The target is an anti-sigma factor antagonist from Planctomycetota, possibly a single domain of it.

Target sequence: MGSLTLTTRTEGNAVILTASGDVDLSGSPLLRQELKKHAGKKIVVDLSAVPYMDSSGLATLVEAMQTSRKGGGQLFLCALGDRVRSIFSIAKLESVFKIVPSVEAALAG

Starting nanobody, numbered sequentially along the chain: QVQLQESGGGLVQAGGSLRLSCAASGSTISDNLMTWYRQAPGKQREWVATMTRGGFKLYASSVEGRFTLSRDNAKNTVYLQMNSLKPEDTAVYYCNLMRGVPFYWGQGTQVTVSS

Folding the sequences together gives this model.
Amino acid sequence: MGSLTLTTRTEGNAVILTASGDVDLSGSPLLRQELKKHAGKKIVVDLSAVPYMDSSGLATLVEAMQTSRKGGGQLFLCALGDRVRSIFSIAKLESVFKIVPSVEAALAG
Amino acid sequence: QVQLQESGGGLVQAGGSLRLSCAASGSTISDNLMTWYRQAPGKQREWVATMTRGGFKLYASSVEGRFTLSRDNAKNTVYLQMNSLKPEDTAVYYCNLMRGVPFYWGQGTQVTVSS
């Protein structure tokens, strides 16, 4: 419906965040908070159930990437739908993030 | 209506410094995603650096350690301090503001680094 929910699980040393709903102004604080909890770890964000993302969502992921680059962690994004992928393309940020097709691909990397 | 005006470009010797400015009107820079891009002749526009509303900064690997983002909220202006400039930094530099989904672009400012 639009409200963002997150579930979190651990596989080995990786944390998998599964997002459902919109990653926008109202939802981004929840995502930001969860990403901060796992700073320094391998984080995989499963976006398969995210139909919409805007600049608030992008900003949250940029912040997480900065933390990853400074702290030795890793950030993977996976299973982006077409609409979400488009905002990354328009912003020319596709190559900035490790975008892979699935959680399995992220865990292998 | 959102408008962006870049300034501060010019001709500089390799190793030199420039500070680019992006002054915004019609929207508040601290509420938005602010990005610098650049475009060298014959190449596609590439991402340089992004500042989030929370003040987090991310840089392209080619400029990290040499370029620094900052902002002055009272002047509604974002800055790109460019140090240790190289000939490959030669490009038109564009400021970008993203609010929700719409993107707003400035007209660009030319930076030329001579060897």

All structures and binding outcomes described here were computed with a model rather than measured.

## Step 1: Two glycines

In G54->W/G100->R, the CDR2 glycine had grazed target E63, while the backbone of the CDR3 glycine had hydrogen-bonded to target S55. Predicted affinity was essentially unchanged, and the starting design remained the baseline. W54 lay against target R32, A59 and T60, but binder T52 lost its hydrogen bond to E63. R100 made little contact, and binder R99 bonded to S55 instead. Gains and losses may have cancelled.

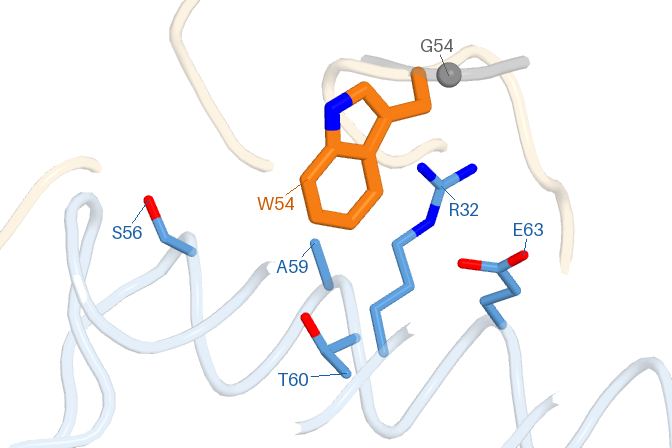
G54->W beside target R32, A59, T60 and E63, with the old side chain gray, the new one orange and target residues blue. Throughout, dashed lines are the polar contacts of just the one model drawn; only those that persist from model to model count as bonds in the text.

## Step 2: Positions 54 and 57

G54->R/K57->T changed the same glycine near target E63 and a CDR2 lysine whose backbone bonded to target Q66. The result was a far better predicted binder and became the baseline. R54 formed a salt bridge with E63, despite lying near the like-charged target R32. T57 kept the backbone bond and added a side-chain bond to Q66, while binder R53 lost its bond to target S56. The new polar pairings plausibly explained the gain, although neither swap was tested alone.

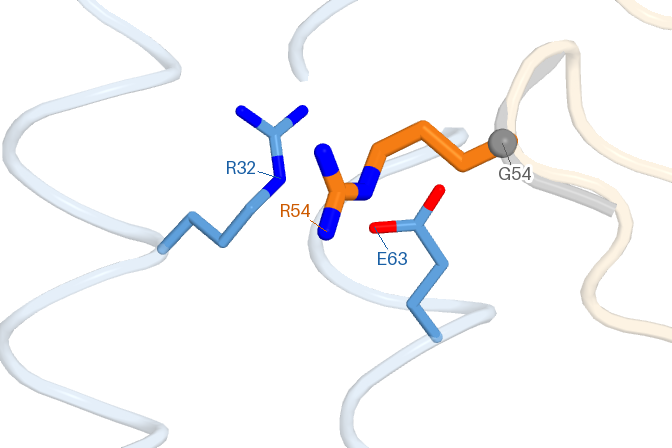
G54->R with target R32 and E63.

## Step 3: Positions 52 and 99

Before T52->V/R99->T, the CDR2 threonine had rested against target A59 and V62 and hydrogen-bonded to E63; the CDR3 arginine had only brushed target S55. Predicted affinity fell sharply, and the pair was discarded. V52 retained the nonpolar contacts but lost E63, whereas T99 remained peripheral. Valine resembles threonine in shape but lacks its hydroxyl, making the missing polar group the likelier cause.

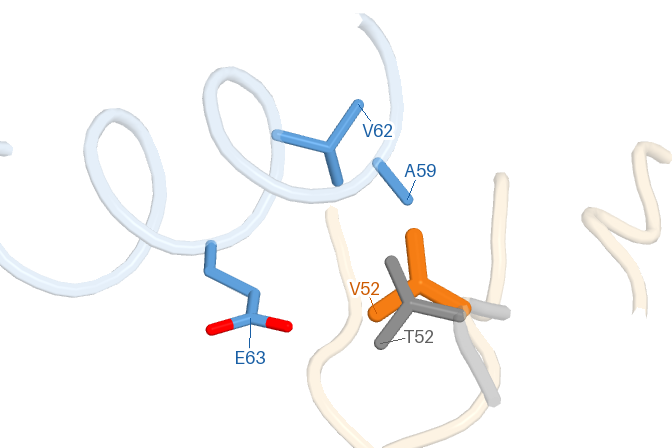
T52->V with target A59, V62 and E63.

## Step 4: Positions 53 and 101

R53->P/V101->T replaced a CDR2 arginine in slight contact with target L25 and a CDR3 valine lying against target Y52 and I87. This design was predicted to bind more tightly, and both swaps were kept. P53 just reached target A59, while T101 preserved the valine's contacts and added target D54. Threonine may have suited this partly polar patch, or proline may have stiffened CDR2.

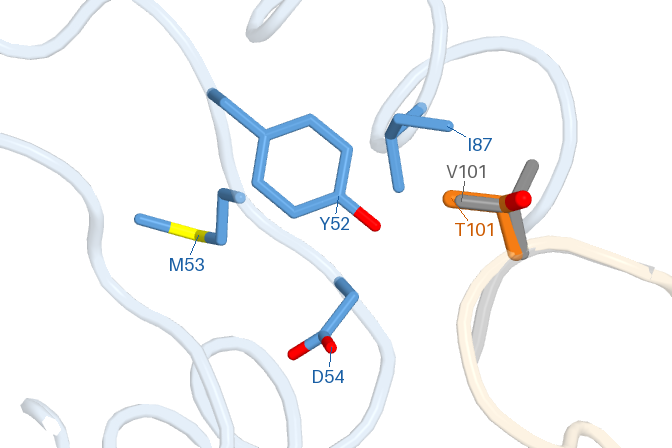
V101->T with target Y52, M53, D54 and I87.

## Step 5: Positions 58 and 100

L58->P/G100->N altered the CDR2 leucine that spanned target V62, M65, Q66 and R69, together with the glycine bonded to target S55. The swaps were predicted to diminish binding and were dropped. N100 preserved the S55 bonds, but P58 no longer reached R69, and binder E64 lost its salt bridge to that arginine. Proline's short ring probably covered the target helix less well than leucine.

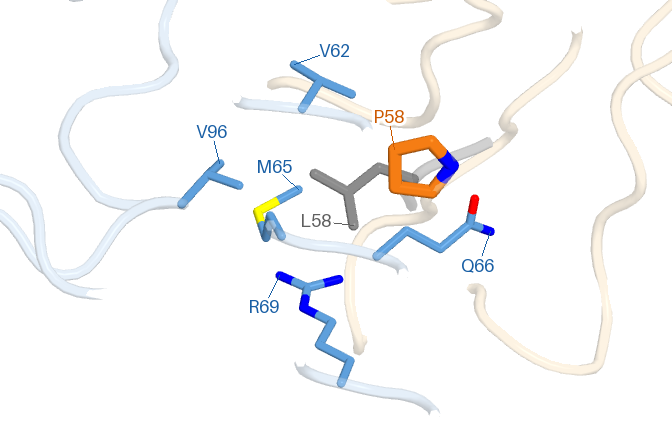
L58->P with target V62, M65, Q66 and R69.

## Step 6: Neighbours in CDR3

G100->P/T101->L changed the glycine bonded to target S55 and the threonine touching target Y52, D54 and I87. The variant was a poorer predicted binder, so the baseline stood. P100 touched D54 but lost the S55 bonds, and L101 found no stable partner. Proline lacks an amide hydrogen and restricts the backbone, which may have disturbed the loop, though the larger leucine could also have fitted badly.

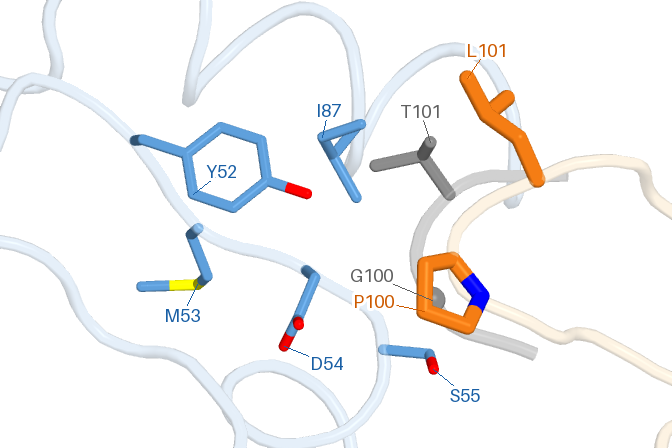
G100->P/T101->L with target Y52, D54, S55 and I87.

## Step 7: Positions 28, 29 and 102

T28->P/I29->V/P102->T involved two CDR1 residues and one in CDR3, none in lasting contact with the target. Predicted affinity rose, and all three swaps entered the baseline. The replacements also stayed clear of the target, so contacts did not explain the result. An indirect effect on loop shape was possible.

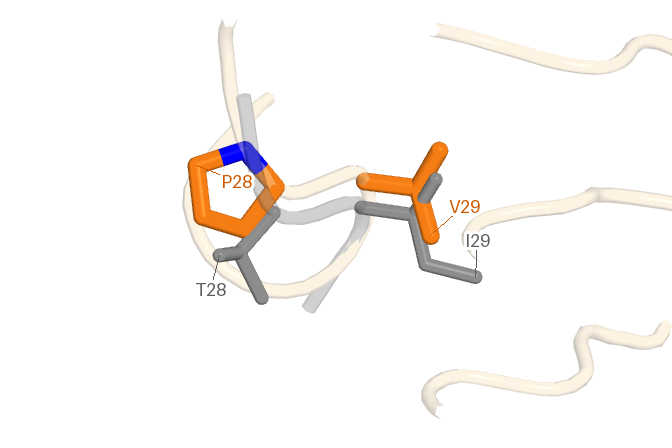
T28->P/I29->V, with no target residue near enough to be drawn.

## Step 8: Positions 52, 56 and 59

In CDR2, T52->L/F56->M/Y59->W replaced the threonine bonded to target E63, a phenylalanine against E63 and Q66, and a tyrosine whose backbone bonded to target R69. The design was predicted to bind much more weakly and was set aside. M56 kept the phenylalanine's partners, but L52 could not hydrogen-bond to E63, and W59 and binder L58 both lost R69. A nonpolar residue at 52 was again suspect, as was the loosening around R69.

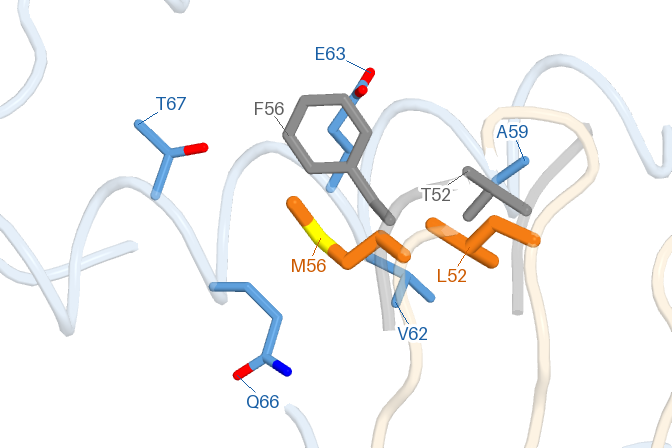
T52->L/F56->M with target A59, V62, E63 and Q66.

## Step 9: Two threonines

T52->N/T57->L exchanged the CDR2 threonines bonded to target E63 and, through the backbone, Q66. Predicted binding held steady, and neither swap was adopted. N52 gave up E63 but hydrogen-bonded to the backbone of target A59, while L57 retained the Q66 bond. This suggested that a small polar residue at 52 could use another partner, and that position 57 contributed mainly its backbone.

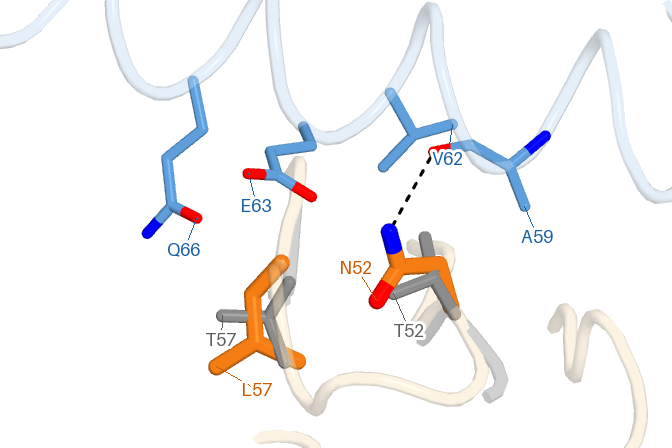
T52->N/T57->L with target A59, V62, E63 and Q66.

## Step 10: Positions 53, 58 and 103

P53->L/L58->I/F103->Y changed the proline near target A59, the leucine spanning target V62 to R69, and a CDR3 phenylalanine against target I90 and A91. The combination was a much poorer predicted binder and was not retained. L53 stayed marginal, I58 lost M65 and R69, and Y103 lost A91. Isoleucine branches closer to the backbone than leucine and may have fitted the helix poorly, although the other swaps could have contributed.

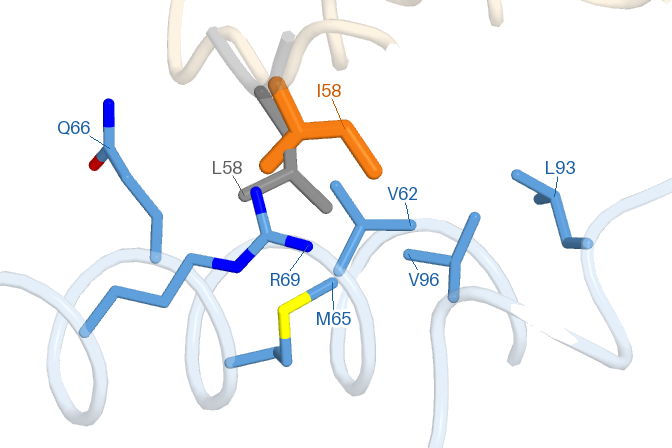
L58->I with target V62, M65, Q66 and R69.

## Step 11: Positions 56, 59 and 99

Before F56->Q/Y59->L/R99->S, these binder residues had respectively lain against target E63 and Q66, made a backbone bond to R69, and skimmed S55. The design was predicted to bind about as well as the baseline, which stayed in place. Q56 still touched E63 and now hydrogen-bonded to Q66, L59 kept the backbone bond, and S99 remained peripheral. None of the original side chains appeared essential.

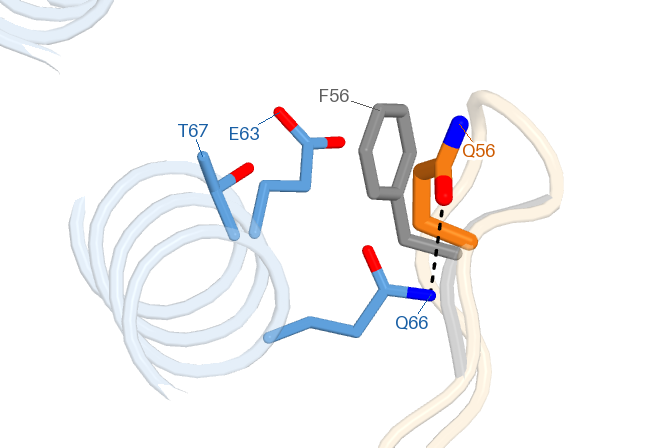
F56->Q with target E63, Q66 and T67.

## Step 12: Positions 33, 54 and 103

L33->V/R54->I/F103->Y replaced a CDR1 leucine against target L58 and A59, the arginine paired with target E63, and the phenylalanine against target I90 and A91. Predicted affinity fell, and the swaps were rejected. V33 traded target L58 for S55, and I54 touched E63 without a salt bridge. Y103 kept its neighbours and bonded to the backbone of target I87. That addition apparently did not offset the lost charge pairing or the shorter side chain at 33.

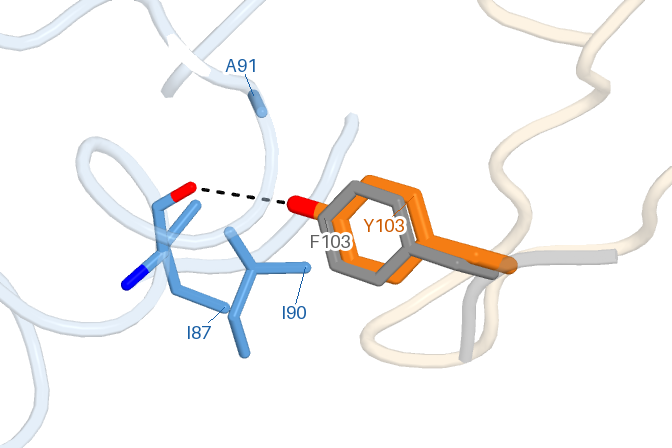
F103->Y with target I87, I90 and A91.

## Step 13: Positions 58 and 103

L58->R/F103->K put positive charges in place of the leucine spanning target V62 to R69 and the phenylalanine against target I90 and A91. The pair was predicted to diminish binding greatly and was discarded. R58 retained V62, M65 and Q66 but brought its charge close to R69. K103 bonded to the I90 backbone and lost A91. Repulsion and the cost of placing charges against nonpolar surfaces were both plausible causes.

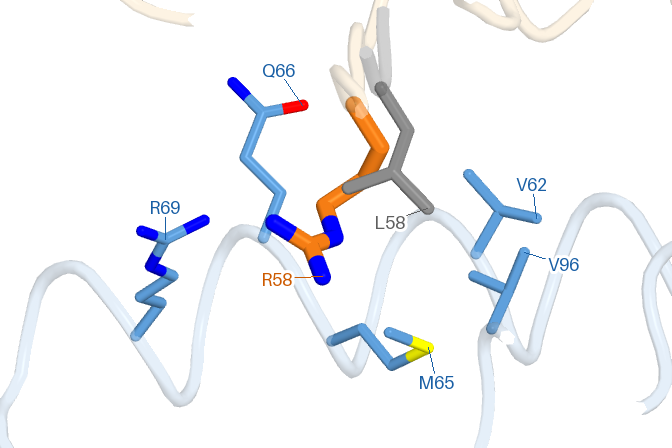
L58->R with target V62, M65, Q66 and R69.

## Step 14: Positions 59 and 100

Y59->R/G100->R altered two residues that bonded through their backbones, to target R69 and S55 respectively. Predicted affinity neither rose nor fell appreciably, leaving the baseline intact. Those bonds survived, and R100 added a salt bridge to target D54 and a hydrogen bond to target Y52. These additions may have been worth little once the cost of desolvating and ordering an arginine was paid.

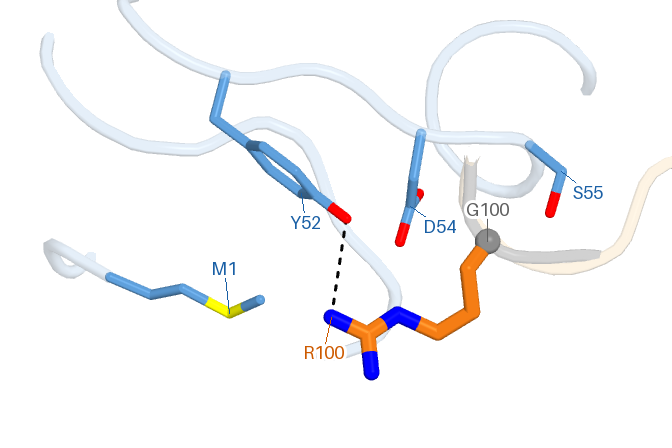
G100->R with target Y52, D54 and S55.

## Step 15: Positions 52, 59 and 98

T52->Y/Y59->Q/M98->Q changed the threonine bonded to target E63, the tyrosine bonded to target R69, and a CDR3 methionine against target S55, L58 and I87. The design was predicted to bind far worse and was abandoned. Its placement on the target was too uncertain for new contacts to be read. Tyrosine may have been too bulky at 52, or glutamine too polar for the methionine's site.

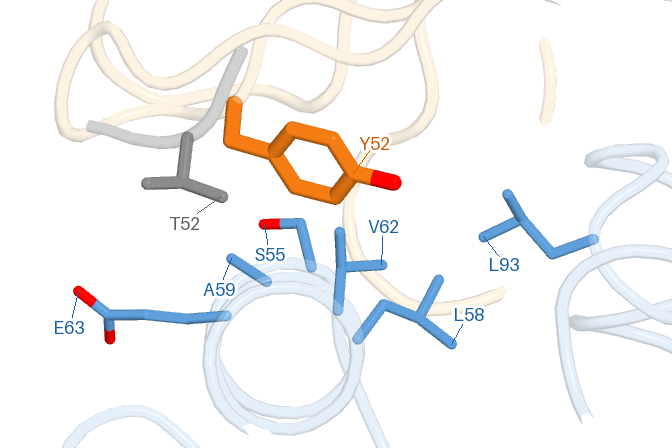
T52->Y with target A59, V62 and E63.

## Step 16: Positions 56 and 100

F56->W/G100->V enlarged the ring lying against target E63 and Q66 and replaced the glycine bonded to target S55. The variant was a comparable predicted binder, and the baseline was retained. W56 touched the same residues as phenylalanine, while V100 kept the S55 bonds and reached target D54. Both sites seemed to have room for extra bulk without rewarding it.

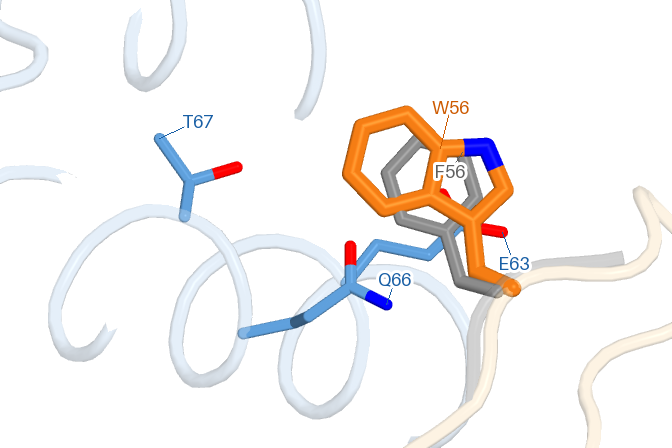
F56->W with target E63, Q66 and T67.

## The resulting design

The best design emerged from step 7 and carried T28->P/I29->V/R53->P/G54->R/K57->T/V101->T/P102->T. It was predicted to bind far better than the starting nanobody, with a confidently modelled interface.

Final sequence: QVQLQESGGGLVQAGGSLRLSCAASGSPVSDNLMTWYRQAPGKQREWVATMTPRGFTLYASSVEGRFTLSRDNAKNTVYLQMNSLKPEDTAVYYCNLMRGTTFYWGQGTQVTVSS

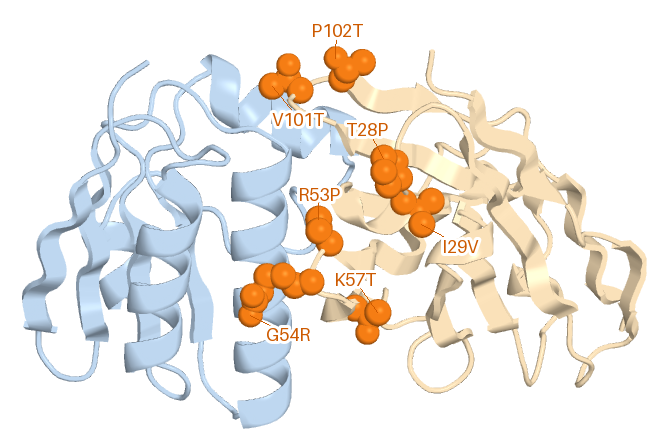
The final complex, with the target pale blue, the binder pale orange and side chains differing from the start as orange spheres.

## What the predictions favor

Along the target helix bearing A59 to R69, the predictions favored a small hydrogen-bonding residue at binder position 52, an arginine at 54 to pair with target E63, and leucine at 58 to cover target V62 and M65. Binder positions 57 and 59 supplied backbone bonds to target Q66 and R69, and the framework's E64 also paired with R69.

Elsewhere, the favored design kept hydrophobic side chains at binder L33 and M98 against target L58, and at F103 against target I90 and A91. Framework Y37 met target A91 and K92, and W47 met L93 and V96, though neither was varied. Binder position 100 accepted several side chains, usually keeping its backbone bonds to target S55, with a compact threonine favored at 101. Positions 56, 57, 59 and 99 also tolerated some variation.

The predictions argued against nonpolar or bulky residues at binder position 52, proline at 100, and replacement of L58 or F103, especially with positive charges. Because every step combined swaps, these preferences remained inferences rather than isolated effects.